# Side-chain swaps in a minibinder for the Lon N-terminal domain

The target was the N-terminal domain of Escherichia coli Lon protease.

Target sequence: IPVLPLRDVVVYPHMVIPLFVGREKSIRCLEAAMDHDKKIMLVAQKEASTDEPGVNDLFTVGTVASILQMLKLPDGTVKVLVEGLQRARISALSDNGEHFSAKAEYLESPTIDEREQEVLVRTAISQFEGYIKLNKKIPPEVLTSLNSIDDPARLADTIAAHMPLKLADKQSVLEMSDVNERLEYLMAMMESEI

Starting binder sequence: MSSRERVKRAMKDLIRGVAEHQRAGGELTPEANARIEEEVLRENGDLSPRERKTVVSFAGLTYPLLAKHAEVYLEAFNDELFDAFMRELRKFLK

Predicted complex (target, then binder):
């Protein structure tokens, strides 16, 4: 699967987001994906300032995504709209000189105590309600959306998407395949800002 | 007109409202988002209660994305993008 290094964004599953791509190696990555199955692996760089990342400059956990639309702009940059699909770990990363390619292993949530998860979900929603009340920059309909979510993994990623987290913190959330761990982390982050 | 087409129209109208607000120099504040949502619901008065709930949920779900990228979503809006958003929404519209 082609690998697209990202300077300053972490993409979660189910996230639909535009990416603006100017590096030639990255554009070739997108073209290779479009010629095949429109799938790419999105992986954040350890340092946003790295212009030509090598294999050691990338995090090892990313998101497999689908390319929804791709548009080449007159200045040579590419605007691409992607949908995140699933967390994955890079098991083998290669560079053929044109673009990175990886063998990726999908991350699955481990078997967990469902009673504990149910408590964490209720607690996280309650804490986020308090977070929203203190932060009047978030519209109340966000809470309506969260109360409708049945999937704890979706809930955690949705909360993360609405929080102003640093890149490293967003990457930490992505790396937590255990949903209970993810919820606990987000609750700690909300607590520190209340 | 089908339920799908009504919801698709309303979602596009919402994205357009945000994009136009931002072109005029405005930020997508919670107050602006609420006003745009009200206007969209009024202009799409033929939505059923369930369809209205879908549009409201869309507004809440996409708020941080539209705040940054509304023009891109408006330019890209088609059946494929609509279906991507609906896949997300269907998991909590029961």
């Amino acid at each position: 699967i082609p690998v697209l290094p990202l300077r300053d964004v972490v993409v979660y599953p189910h996230m639909v987001i535009p990416l603006f791509v100017g590096r030639e190696k990255s554009i070739r990555c997108l073209e290779a994906a479009m010629d095949h199955d429109k799938k790419i692996m999105l992986v954040a760089q350890k340092e946003a300032s790295t212009d030509e990342p090598g294999v050691n400059d990338l995090f090892t956990v990313g998101t497999v995504a689908s390319i929804l639309q791709m548009l080449k702009l007159p200045d040579g940059t590419v605007k691409v709209l992607v949908e995140g699909l699933q967390r994955a770990r890079i098991s083998a990363l290669s560079d053929n000189g044109e673009h990175f390619s990886a063998k990726a292993e999908y991350l699955e949530s481990p078997t967990i105590d469902e009673r504990e998860q149910e408590v964490l979900v209720r607690t996280a929603i309650s804490q986020f309600e308090g977070y929203i009340k203190l932060n009047k920059k978030i519209p109340p309909e966000v809470l309506t959306s969260l109360n409708s979510i049945d999937d704890p993994a979706r809930l955690a990623d949705t909360i993360a998407a609405h929080m102003p987290l640093k890149l490293a913190d967003k990457q930490s959330v992505l790396e937590m395949s255990d949903v209970n761990e993810r919820l606990e982390y987000l609750m700690a982050m909300m607590e520190s800002e209340i | 007109m089908s339920s799908r087409e009504r919801v698709k129209r309303a979602m596009k109208d919402l994205i357009r409202g945000v994009a136009e607000h931002q072109r005029a120099g405005g930020e997508l504040t919670p107050e602006a988002n609420a006003r745009i949502e009200e206007e969209v619901l009024r202009e799409n008065g033929d939505l059923s209660p369930r369809e209205r709930k879908t549009v409201v949920s869309f507004a809440g779900l996409t708020y941080p994305l539209l705040a940054k990228h509304a023009e891109v979503y408006l330019e890209a809006f088609n059946d494929e993008l609509f279906d991507a958003f609906m896949r997300e929404l269907r998991k909590f519209l029961k």

All structures and outcomes here came from computed predictions of the interface, not from measurements.

## Y63I and A84Y

The starting binder served as the first template. Its Y63 rested on target P139, while A84 grazed target V16, L68 and E83. Put simply, Y63I with A84Y was predicted to make the binder stick far less tightly. No reliable pose emerged. Losing an aromatic ring against proline or crowding position 84 could each have been responsible.

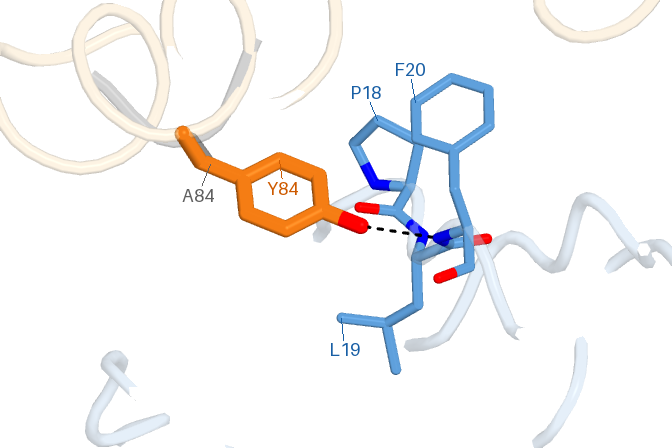
A84Y near target P18, L19 and F20, with the old binder overlaid on the new pose (old side chain gray, new orange, target residues blue). Only one of the repeated predictions is pictured each time, with dashes for its possible hydrogen bonds; a bond that most other predictions lack is treated as absent in the text.

## E80T

Binder E80 lay against target L68. The predicted effect of E80T on binding was about neutral, and the template was kept. Threonine also reached L68, suggesting that this nonpolar contact did not need glutamate's charge.

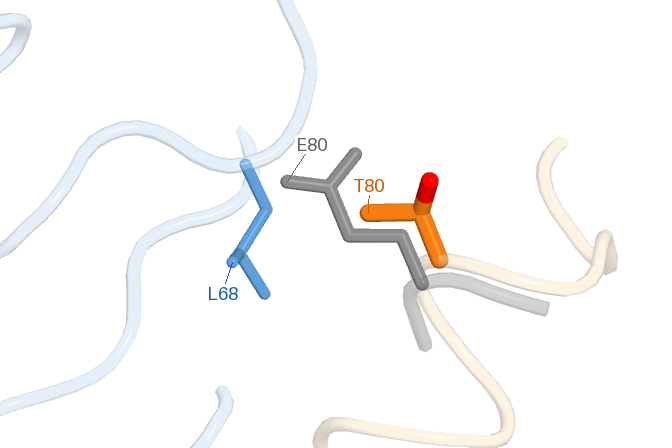
E80T beside target L68.

## R87L

Binder R87 formed a salt bridge with target E83. R87L, when placed in the template, shifted predicted binding sharply for the worse and was dropped. The binder could not be placed with confidence, plausibly because leucine could not pair with the target's carboxylate.

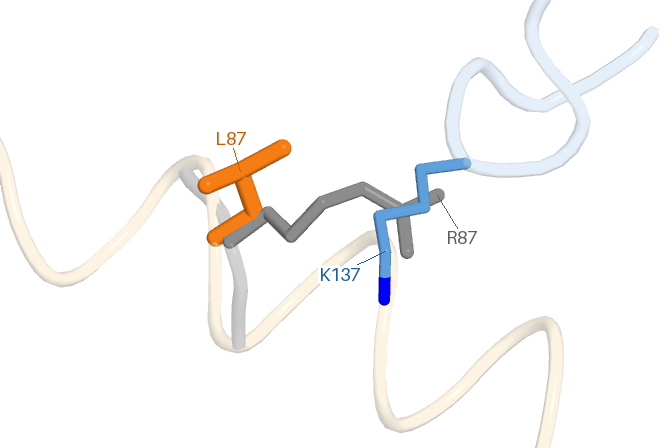
R87L and target K137, with the old binder superimposed on the new pose.

## L61N

Binder L61, in helix 3, leaned on target T158. Our model suggested that L61N hardly affected recognition of the target, so leucine stayed. Asparagine only brushed target S145, T158 and H162. New contacts elsewhere, including a salt bridge from binder E27 to target K137, may have offset the looser packing.

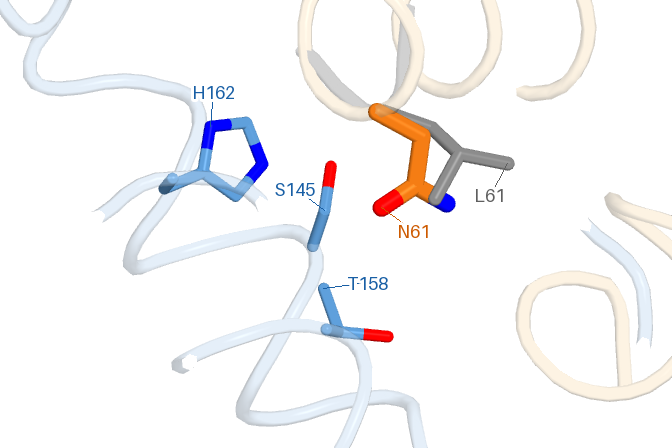
L61N among target S145, T158 and H162.

## A59R

Binder A59, also in helix 3, had no consistent target contact. According to the structural model, A59R probably decreased binding, and it was not adopted. No dependable pose was available to explain why, although a long, charged side chain may have fitted poorly there.

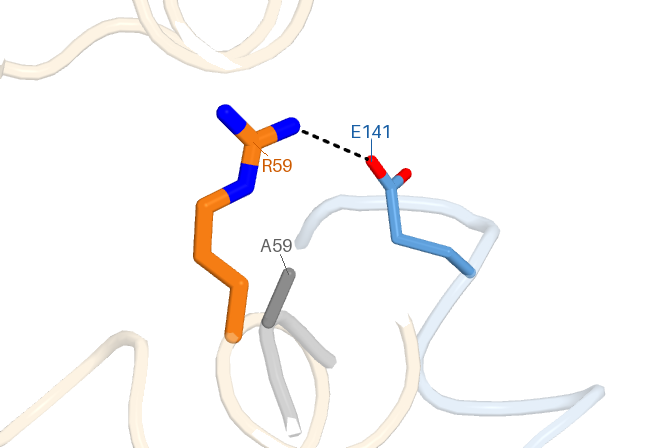
A59R with target E141.

## K91P

Binder K91, late in helix 4, skimmed target S148, D150 and R154. Put simply, K91P was predicted to make the binder stick far more tightly, and this design became the template. Proline settled against target R154, and binder L65 gained contact with target M15. Removing a positive charge near the arginine may have helped, as may reshaping the helix end with a rigid ring.

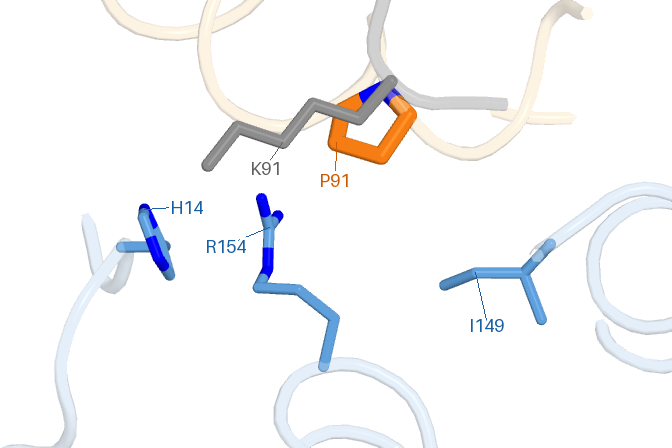
K91P with target H14, I149 and R154.

## A34K and A84Y

Binder A34, in helix 2, lightly touched target E141, as A84 did target V16, L68 and E83. The computed effect of A34K with A84Y was strongly detrimental, and neither was kept. There was no trustworthy pose. Both designs containing A84Y fared badly, hinting at too little room for tyrosine, but that swap was never tested alone.

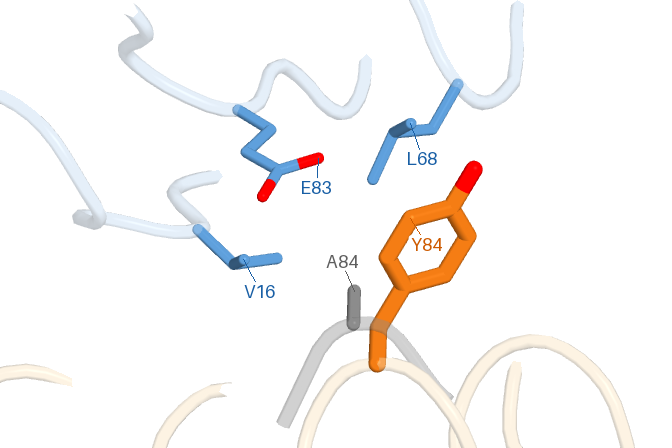
A84Y with target V16, L68 and E83.

## H69Y

Binder H69 sat on P18, in a target strand. H69Y, when placed in the template, left predicted binding about where it was and was not carried forward. Tyrosine covered both target I17 and P18, but binder L65 lost target M15 and binder Y73 lost target L81, possibly cancelling the gain.

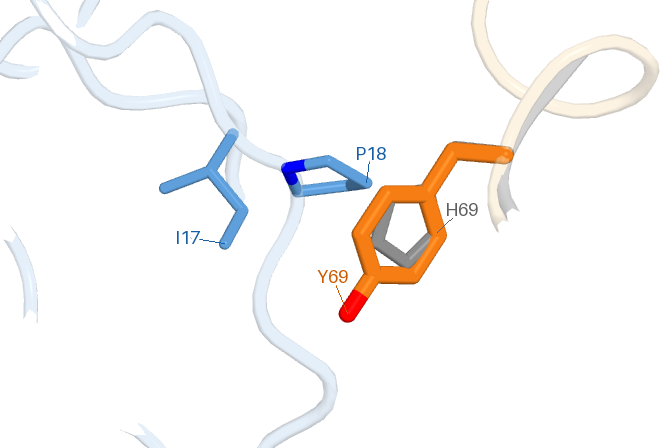
H69Y beside target I17 and P18.

## N78Y, E88Y and K94M

Binder loop residue N78 hydrogen-bonded to target Q69, E88 had a backbone hydrogen bond with target R154, and K94 grazed target S148. Our model suggested that N78Y, E88Y and K94M together hindered recognition, so the template stood.

Binder Y88 kept the backbone bond, packed against target H14 and R154, and hydrogen-bonded to target H14 and E83. Binder Y78 and M94 found no stable partners, however, and target Q69 lost its bonds to binder positions 76 and 78. That loss may have outweighed the additions.

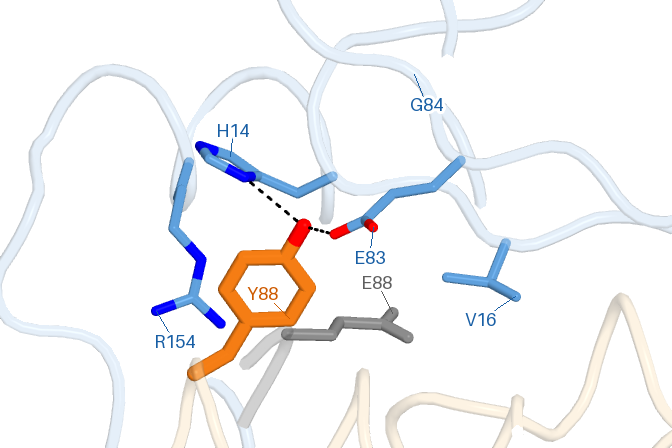
E88Y among target H14, V16, E83 and R154.

## A34R, G60A and T62M

Binder A34 brushed target E141, G60 shared a backbone hydrogen bond with target H162, and T62 had no lasting contact. According to the structural model, A34R, G60A and T62M together slightly increased binding, and all three entered the template.

Binder R34 formed a salt bridge with target E141, A60 kept the backbone bond while packing against target E141 and V142, and M62 just reached target V16. Charge pairing, extra packing or alanine's preference for helices could each have contributed.

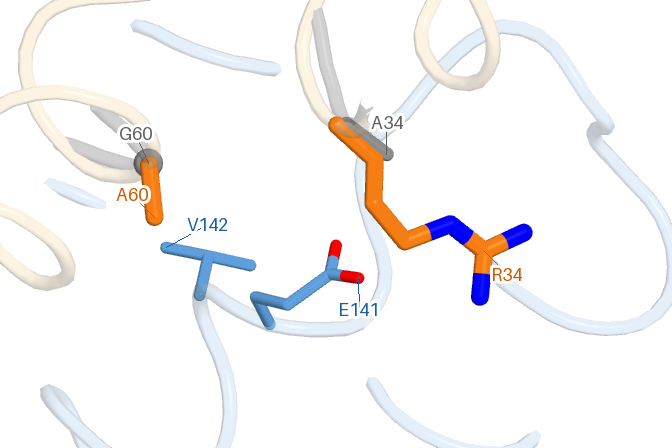
G60A and A34R with target E141 and V142.

## R34Y and A76D

Binder R34 paired with target E141, and A76 had a backbone hydrogen bond with target Q69. Put simply, R34Y with A76D was expected to leave the binder sticking much as before, and the template was unchanged. Tyrosine scarcely met E141, while aspartate exchanged the Q69 bond for a salt bridge with target K79. One charge pair may have compensated for the other.

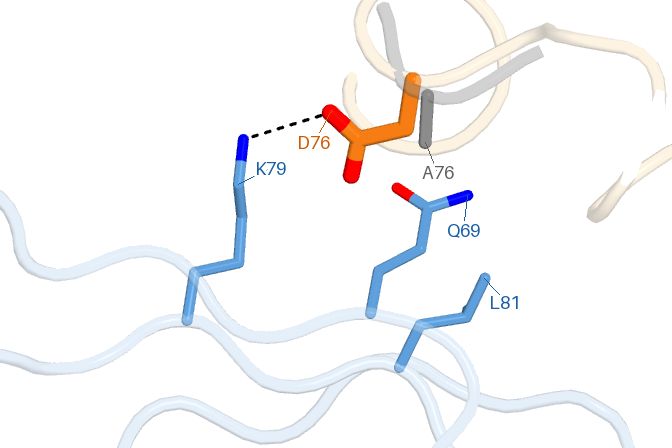
A76D with target Q69, K79 and L81.

## S57T and E88R

Binder S57 skimmed target S145, and E88 still had its backbone hydrogen bond with target R154. The predicted effect of S57T with E88R was favorable, and both joined the template.

Threonine touched S145 as lightly as serine had. Binder R88 lay against target H14 and hydrogen-bonded to target T158, despite the nearby positive charge of target R154. Arginine's reach offered a plausible explanation, though neither swap was isolated.

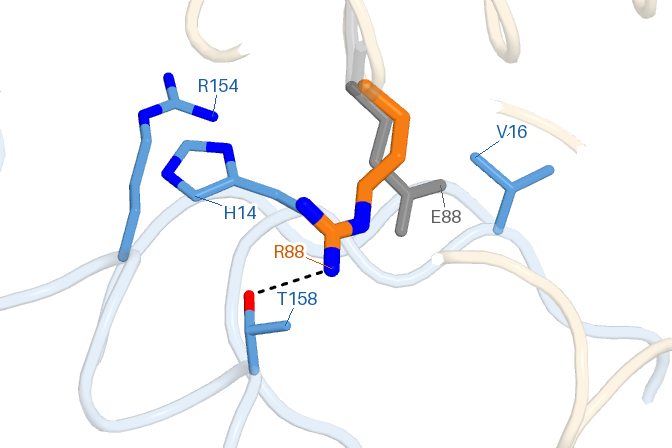
E88R among target H14, V16, R154 and T158.

## T57L

Binder T57 made only glancing contact with target S145. T57L, when placed in the template, left modelled binding essentially where it was, so threonine stayed. Leucine packed more fully against S145, but a small polar partner may have offered little hydrophobic reward.

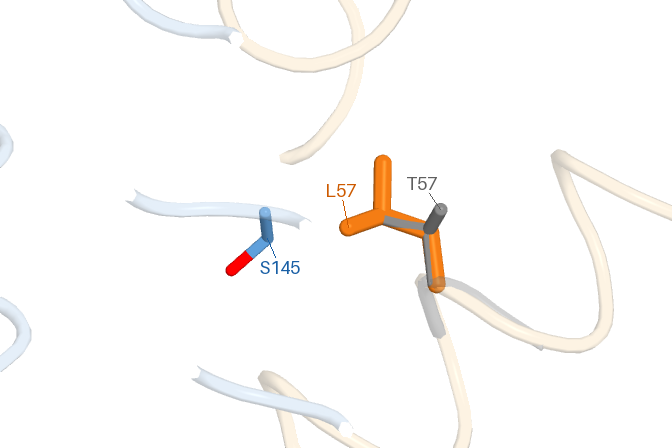
T57L beside target S145.

## E37W, H69Y and E80A

Binder E37 had no regular partner, H69 rested on target P18, and E80 on target L68. Our model suggested that E37W, H69Y and E80A together did not appreciably affect recognition, and none was retained. Tryptophan met target E141 and tyrosine spanned target I17 and P18. Alanine lost L68, and binder V72 lost target F20 and K79, so gains and losses may have balanced.

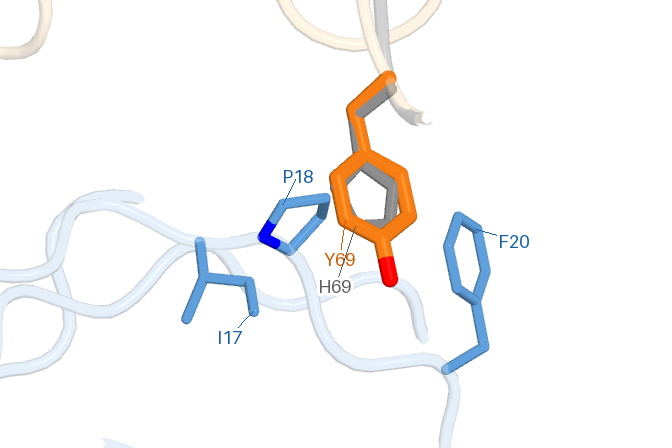
H69Y with target I17, P18 and F20.

## The best design and what the target favored

The best design carried A34R, S57T, G60A, T62M, E88R and K91P. It had a confidently modelled interface and was predicted to bind far better than the starting binder.

Final binder sequence: MSSRERVKRAMKDLIRGVAEHQRAGGELTPEANRRIEEEVLRENGDLSPRERKTVVTFAALMYPLLAKHAEVYLEAFNDELFDAFMRRLRPFLK

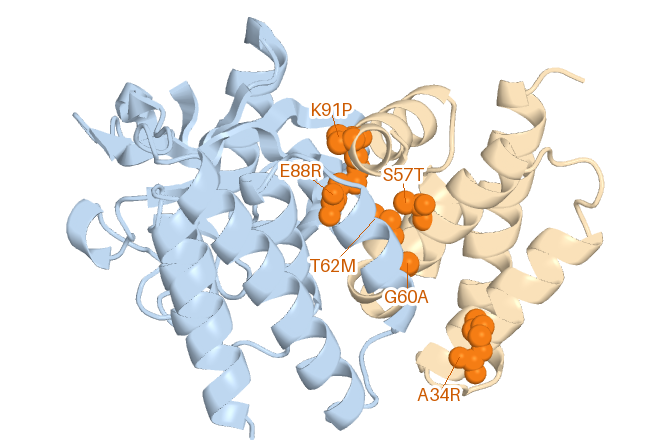
The final complex, with the target pale blue, the binder pale orange and side chains differing from the start as orange spheres.

The predictions favored an interface carried mainly by binder helices 3 and 4. Nonpolar and aromatic side chains at binder L65, H69, V72, Y73, L81 and F85 covered the target's hydrophobic strand residues V16, I17, P18, F20 and L81, while binder Y63 met target P139. Around them, binder R87, E75 and N78 supplied polar partners for target E83, K79 and Q69, respectively.

Single swaps in the binder most clearly supported proline at 91 and arginine at 87. Combined swaps more tentatively favored arginine at 88, alanine at 60 and 84, tyrosine at 63 and asparagine at 78. Positions 57, 61, 69 and 80 tolerated alternatives, and extra packing alone did not reliably help. The predictions argued against removing the R87 salt bridge and, less firmly, against bulk at 84, arginine at 59 and losing both hydrogen bonds to target Q69.